# Mutating an antibody Fv against a fibronectin type-III domain protein

The target was a fibronectin type-III domain-containing protein from Micromonospora, possibly a single domain of it. Its site spanned β-strands and adjoining loops, with several arginines beside a small hydrophobic patch.

Target sequence: MSLRDNRENIALRWTYPAGASGPVVLAGAPSGRQPNAFETLPAGTTSFLVHGLDRTNDYCFTVAVVWSADTVGRSRQVCTRRR

Starting Fv: VH: EVQLVESGGGLVQPGGSLRLSCAASGFTFKDYYMNWVRQAPGKGLEWVGEILDEELGGTTHYAESVKGRFTISRDDSKNSLYLQMNSLKTEDTAVYYCAREEEIEDSSGDFSWGLDPWGQGTTVTVSS VL: DIVMTQTPLSLSVTPGQPASISCKSSQSLLNSNGKTELNWVLQKPGQSPQRLIYEVSNRFSGVPDRFSGSGSGTDFTLKISRVEAEDVGVYYCMQTKFPYTFGQGTKLEIK

All structures, and all judgments of stronger, weaker or unchanged binding, were computed rather than measured. Binder residues carry HC (heavy chain) or LC (light chain), and unprefixed residues are the target's. Numbering is sequential along each chain and follows no antibody scheme.

Initially, HC Tyr33, HC Glu50, HC Glu101 and LC Tyr100 surrounded Arg4. CDR-H2 lay along Thr45 to Leu49, CDR-H3 reached Ser2, Arg13 and Arg76, and CDR-L1 touched both ends of the target chain. Each trial modified the incumbent, the best design so far.

## Trial 1

HC Phe111→Tyr + LC Asn31→Ser changed a ring resting on Ser2 and a residue whose backbone hydrogen-bonded to Arg81. The pair seemed to hurt predicted binding and was dropped. The tyrosine still met Ser2, but the serine only grazed Arg81, and LC Asn33 lost its packing against Ser2. A loosened CDR-L1 may have contributed.

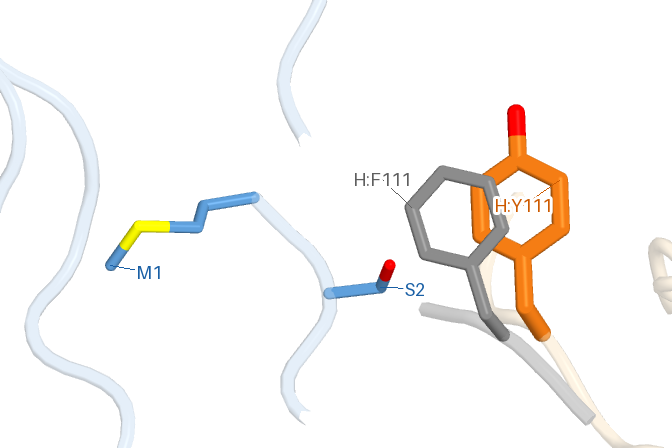
HC Phe111→Tyr beside Met1 and Ser2, with the old side chain gray, the new one orange and target residues blue. The close-ups each come from a single predicted structure, whose polar contacts are dashed; the text goes by what most predictions agree on, which may be fewer bonds.

## Trial 2

HC Leu56→Val + HC Asp110→Tyr replaced a leucine lying across Ser47, Phe48 and Leu49 and an aspartate salt-bridged to Arg76. The variant showed a large loss of predicted affinity. It could not be placed reliably on the target. Shorter hydrophobic reach and a missing charge were both plausible causes.

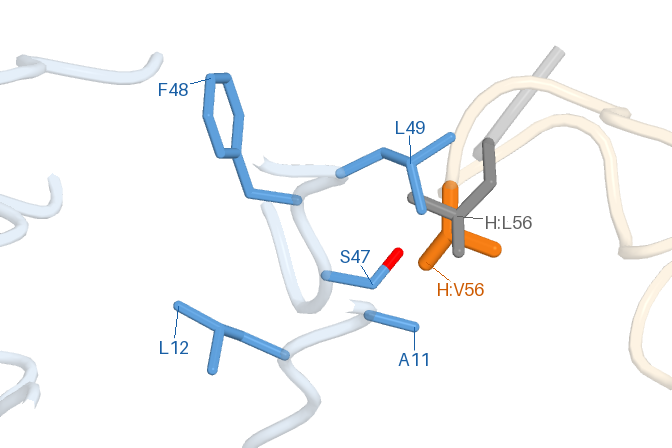
HC Leu56→Val, overlaid on the earlier design's pose, near Ser47, Phe48 and Leu49.

## Trial 3

HC Leu56→Ser + HC Glu103→Gln altered the same leucine and a CDR-H3 glutamate paired with Arg13. The modelled interaction lost much of the incumbent's strength. No dependable binding geometry emerged, though a small polar serine would presumably cover the Leu49 patch poorly.

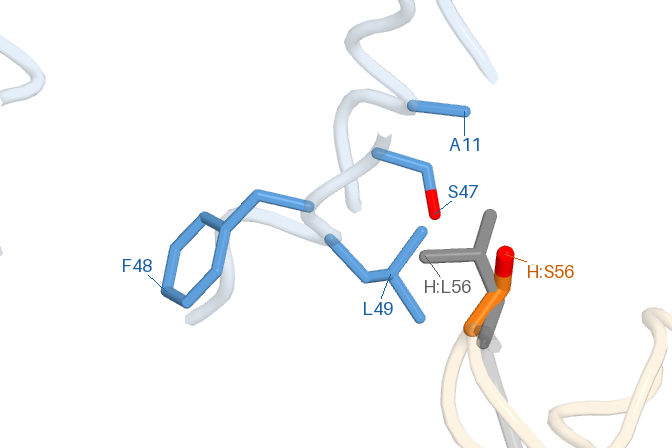
HC Leu56→Ser with Ala11, Ser47, Phe48 and Leu49.

## Trial 4

HC Glu55→Ser + HC Thr59→Tyr both fell in CDR-H2, where the glutamate touched Thr45 and hydrogen-bonded to Thr46 and Ser47, and the threonine touched Leu49. Following these mutations, the target was predicted to be bound about as well as before, and the incumbent stayed.

The serine bonded only to Ser47, while the tyrosine lay against Leu49 and His51 and hydrogen-bonded to Glu8. Elsewhere, Arg7 traded its salt bridge with LC Asp1 for a bond to the LC Phe98 backbone. Gains and losses may have cancelled.

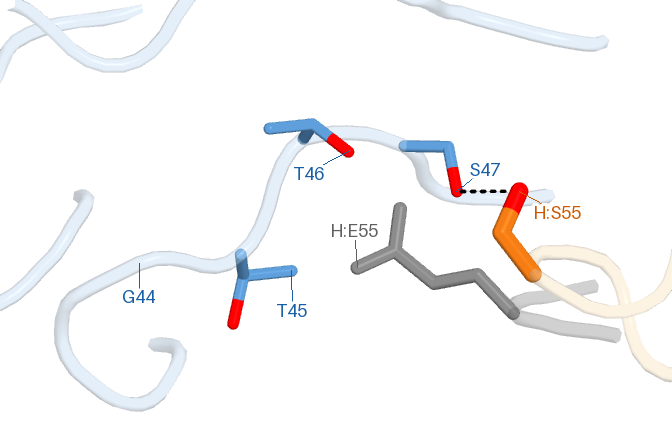
HC Glu55→Ser beside Thr45, Thr46 and Ser47.

## Trial 5

HC Tyr33→Leu + LC Asn33→Ser replaced the CDR-H1 ring against Arg4 and a CDR-L1 amide that touched Ser2 and bonded to the Leu3 backbone. This appeared to hurt computed binding badly. The complex was too uncertain for contacts to be read. Arg4 may prefer a flat aromatic neighbor, or serine may have fallen short of Leu3.

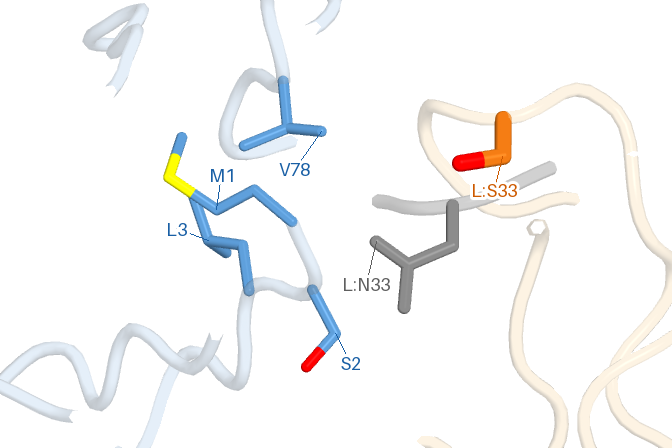
LC Asn33→Ser among Met1, Ser2, Leu3 and Val78.

## Trial 6

HC Tyr33→Phe + HC Gly109→Leu took the hydroxyl off the ring beside Arg4 and added a side chain at a CDR-H3 position with no steady target contact. Predicted affinity fell steeply, and the model offered no trustworthy placement. Phenylalanine kept the ring, so I suspected either the missing hydroxyl or a loop conformation that needed glycine.

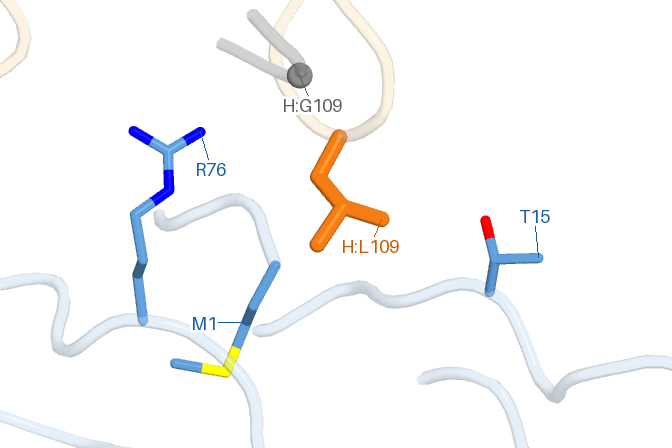
HC Gly109→Leu, overlaid on the earlier design's pose, near Met1, Thr15 and Arg76.

## Trial 7

HC Glu103→Gln, now alone, neutralized a salt-bridge partner of Arg13. The modelled interaction kept roughly the strength of the incumbent, which remained in place.

Glutamine hydrogen-bonded to Arg13 and lay against it. HC Phe111 gained contacts with Ser2, Arg13 and Trp14, while Arg4 lost its polar links to HC Glu101 and LC Tyr100. The charge at HC 103 thus looked dispensable, pointing to HC Leu56→Ser as the likelier problem in trial 3.

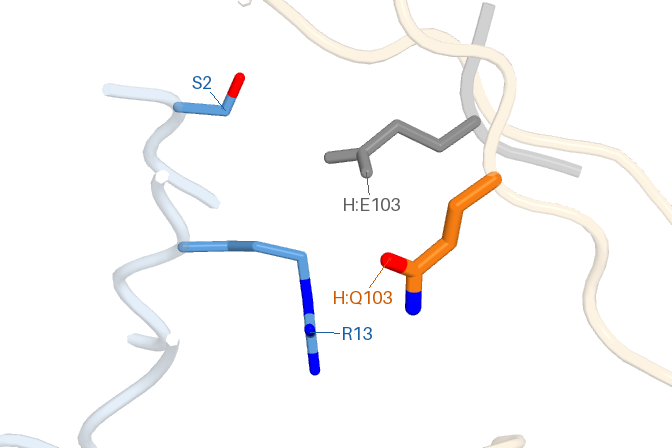
HC Glu103→Gln with Ser2 and Arg13.

## Trial 8

HC Asp31→Tyr changed a CDR-H1 residue that had no persistent contact with the target. It seemed to do severe harm to predicted binding, and no reliable complex was obtained. Direct contacts did not explain this. An effect on loop shape, or on attraction to the basic site, was only a possibility.

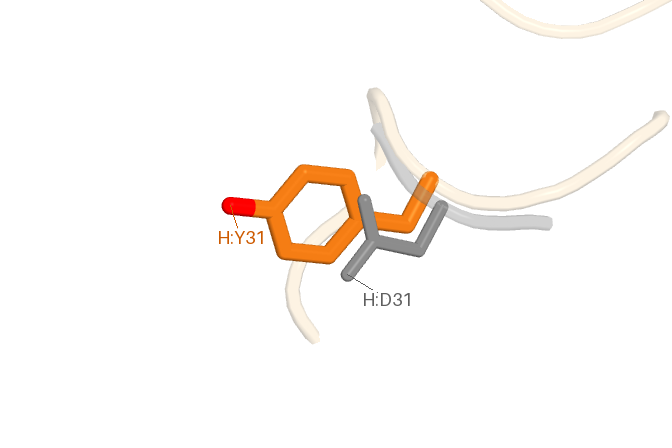
HC Asp31→Tyr, with no target residue close enough to be drawn.

## Trial 9

HC Glu55→Thr + HC Phe111→Tyr revisited the glutamate bonded to Thr46 and Ser47 and the ring on Ser2. The result was a loss of predicted affinity. Threonine bonded only to Ser47, tyrosine stayed on Ser2, and HC Leu52 came away from Leu49. CDR-H2 may have lost grip without the compensation available in trial 4, although HC Phe111→Tyr, shared with trial 1, was also suspect.

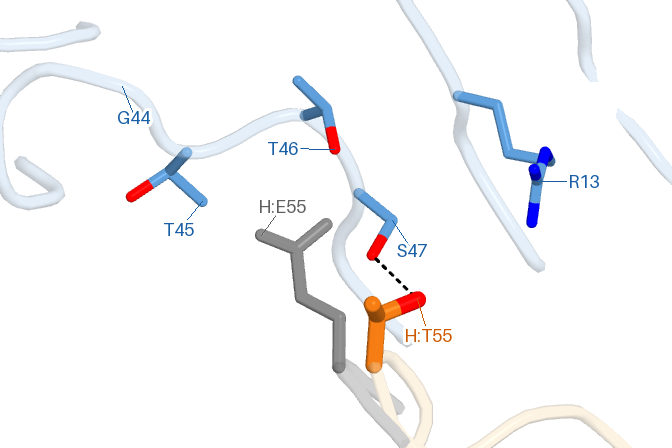
HC Glu55→Thr near Arg13, Thr45, Thr46 and Ser47.

## Trial 10

HC Glu50→Asp + LC Asn31→Asp shortened an acid salt-bridged to Arg4 and put a charge on the residue whose backbone bonded to Arg81. With these mutations the target was expected to be bound better, and the variant became the incumbent.

Both interactions survived. The HC Phe111 backbone also bonded to Ser2, and LC Asn33 settled against Leu3. The shorter acid may have seated Arg4 better, or the added charge may have suited Arg81, but neither mutation was tested alone.

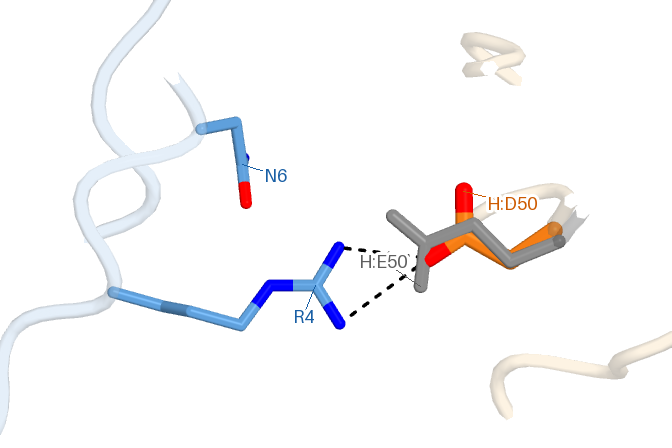
HC Glu50→Asp beside Arg4 and Asn6.

## Trial 11

HC Tyr33→Trp enlarged the ring lying against Arg4. The computed interaction gained strength over the incumbent, and the mutation was carried forward.

The indole kept Arg4 and reached Ala11. HC Trp113 picked up Leu3, and Arg76 engaged HC Asp110 and the LC Asn33 backbone, though LC Pro99 left Arg7. Here the gain belonged to one mutation, probably because a broader aromatic face covered the arginine and its surroundings more fully.

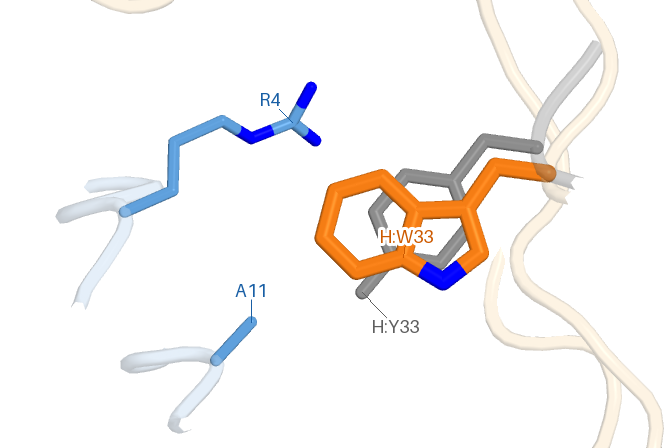
HC Tyr33→Trp with Arg4 and Ala11.

## Trial 12

HC Glu105→Asp + HC Gly109→Pro altered CDR-H3, where the glutamate hydrogen-bonded to Thr15 and the glycine brushed Met1 and Ser2. The pair appeared to hurt modelled binding and was set aside.

Aspartate held no steady contact, proline only skimmed Met1 and Arg76, and HC Phe111 lost its backbone bond to Ser2 and its contact with Arg13. Aspartate was probably too short for Thr15, and proline may have constrained the loop.

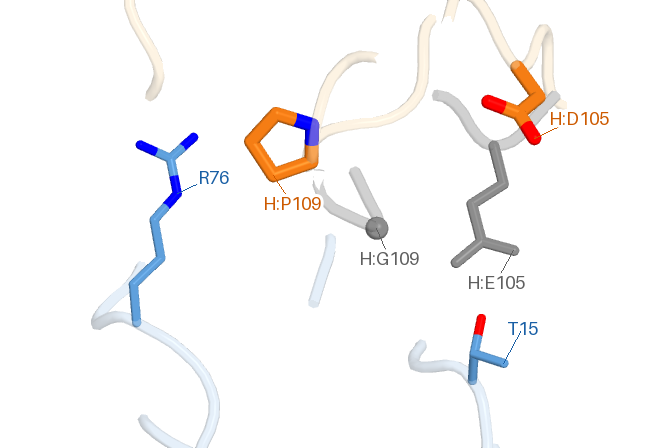
HC Glu105→Asp + HC Gly109→Pro near Thr15 and Arg76.

## Trial 13

HC Glu103→Gln + LC Asp31→Gln neutralized the acid paired with Arg13 and another that by now scarcely reached Arg81. Following the change, the target was predicted to be bound better than by the incumbent, and both mutations were kept.

HC Gln103 hydrogen-bonded to Arg13, while LC Gln31 lightly touched Leu3 and Arg81. HC Glu105 added packing against Thr15, and HC Gly109 bonded to Met1, backbone to backbone, although some packing on Ser2 disappeared. Small loop adjustments may have explained the gain. HC Glu103→Gln had been neutral on a different background, so credit could not be assigned.

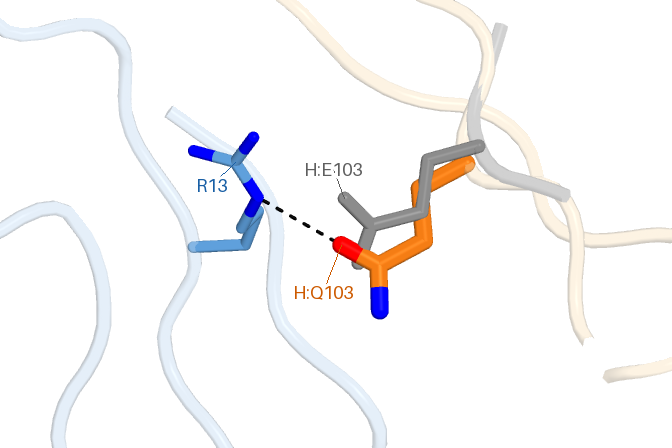
HC Glu103→Gln beside Arg13.

## Trial 14

HC Leu52→Trp + HC Leu56→Val changed the CDR-H2 leucines on Leu49, the second of which also covered Ser47 and Phe48. Predicted affinity dropped sharply, and the Fv had no well-defined position on the target. Tryptophan may have crowded the patch, but trials 2 and 3 had also done badly with HC Leu56 shortened.

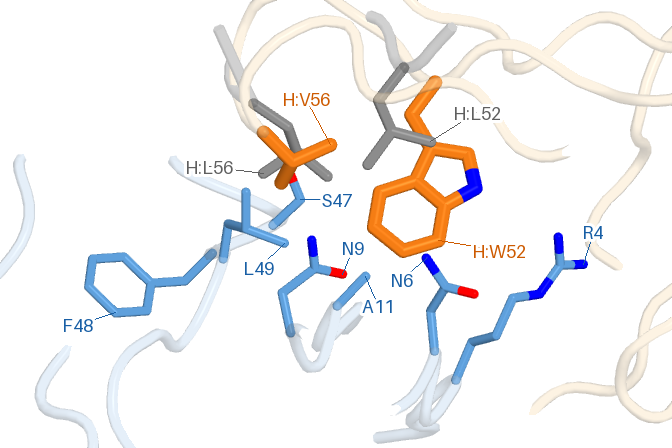
HC Leu52→Trp + HC Leu56→Val near Arg4, Ala11, Ser47, Phe48 and Leu49.

## Trial 15

HC Trp33→Tyr + HC Glu105→Asn reverted the ring on Arg4 and Ala11 and replaced the partner of Thr15. The modelled interaction was far weaker than the incumbent's.

Tyrosine touched Arg4 and Arg13 but missed Ala11, and asparagine made no lasting contact. HC Trp113 left Leu3 and Arg4, though HC Glu101 regained its bridge to Arg4. Undoing trial 11 and releasing Thr15 probably both contributed.

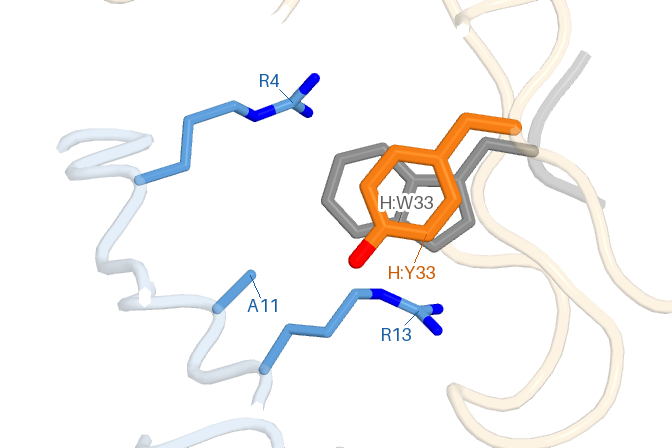
HC Trp33→Tyr with Arg4, Ala11 and Arg13.

## Trial 16

LC Ser32→Glu + LC Tyr100→Phe changed a CDR-L1 serine bonded to the Cys79 backbone and a CDR-L3 tyrosine that lay against Arg4 and hydrogen-bonded to it. This seemed to hurt predicted binding greatly, and the incumbent stayed.

Glutamate preserved the Cys79 contacts, but phenylalanine hardly reached Arg4. HC Trp113 lost Leu3 and Arg4, and LC Leu30 no longer rested against Arg81. The missing hydroxyl was the more obvious explanation, though the glutamate could have disturbed CDR-L1.

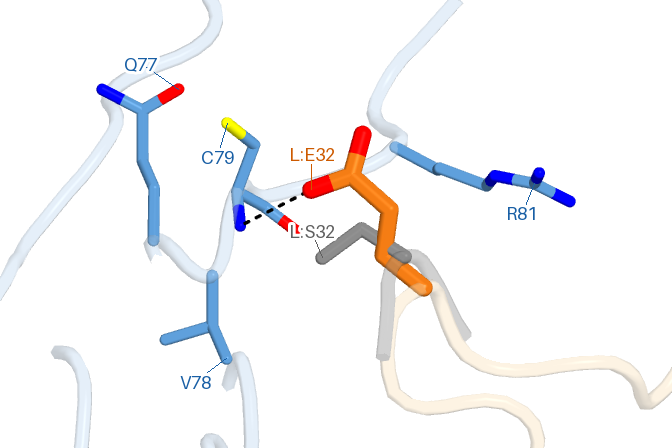
LC Ser32→Glu beside Gln77, Val78, Cys79 and Arg81.

## The final design

The best design came from trial 13. It differed from the start by HC Tyr33→Trp + HC Glu50→Asp + HC Glu103→Gln + LC Asn31→Gln, and was predicted to bind far better, with a confidently modelled interface.

Final Fv: VH: EVQLVESGGGLVQPGGSLRLSCAASGFTFKDYWMNWVRQAPGKGLEWVGDILDEELGGTTHYAESVKGRFTISRDDSKNSLYLQMNSLKTEDTAVYYCAREEQIEDSSGDFSWGLDPWGQGTTVTVSS VL: DIVMTQTPLSLSVTPGQPASISCKSSQSLLQSNGKTELNWVLQKPGQSPQRLIYEVSNRFSGVPDRFSGSGSGTDFTLKISRVEAEDVGVYYCMQTKFPYTFGQGTKLEIK

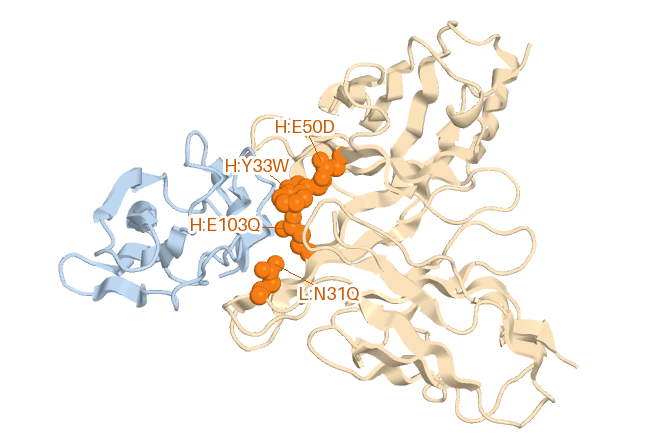
The whole final complex, with the target pale blue, the binder pale orange and side chains that differ from the start as orange spheres.

## What this target wants from a binder

The predictions favored an aromatic and acidic enclosure for Arg4: a broad ring at HC Trp33, a carboxylate at HC Asp50 and a hydroxyl-bearing ring at LC Tyr100, supported by HC Trp113 and LC Phe98. Only HC Trp33 had its benefit isolated.

Along Thr46 to Leu49, they favored leucines at HC 52 and HC 56, with HC Glu55 supplying hydrogen bonds, though serine there was tolerated alongside HC Tyr59. Thr15 appeared to need the reach of HC Glu105, and HC Asp110 paired with Arg76. Not every arginine required an opposing charge, since the best design had glutamine at HC 103 by Arg13 and at LC 31 near Arg81.

The predictions argued against shortening HC Leu56 or HC Glu105, replacing HC Gly109 with a bulky or rigid residue, adding a hydroxyl to HC Phe111 and removing one from LC Tyr100, although all of that evidence came from paired mutations. They also favored keeping HC Asp31, where tyrosine alone was very costly to computed binding even though the aspartate made no steady contact with the target.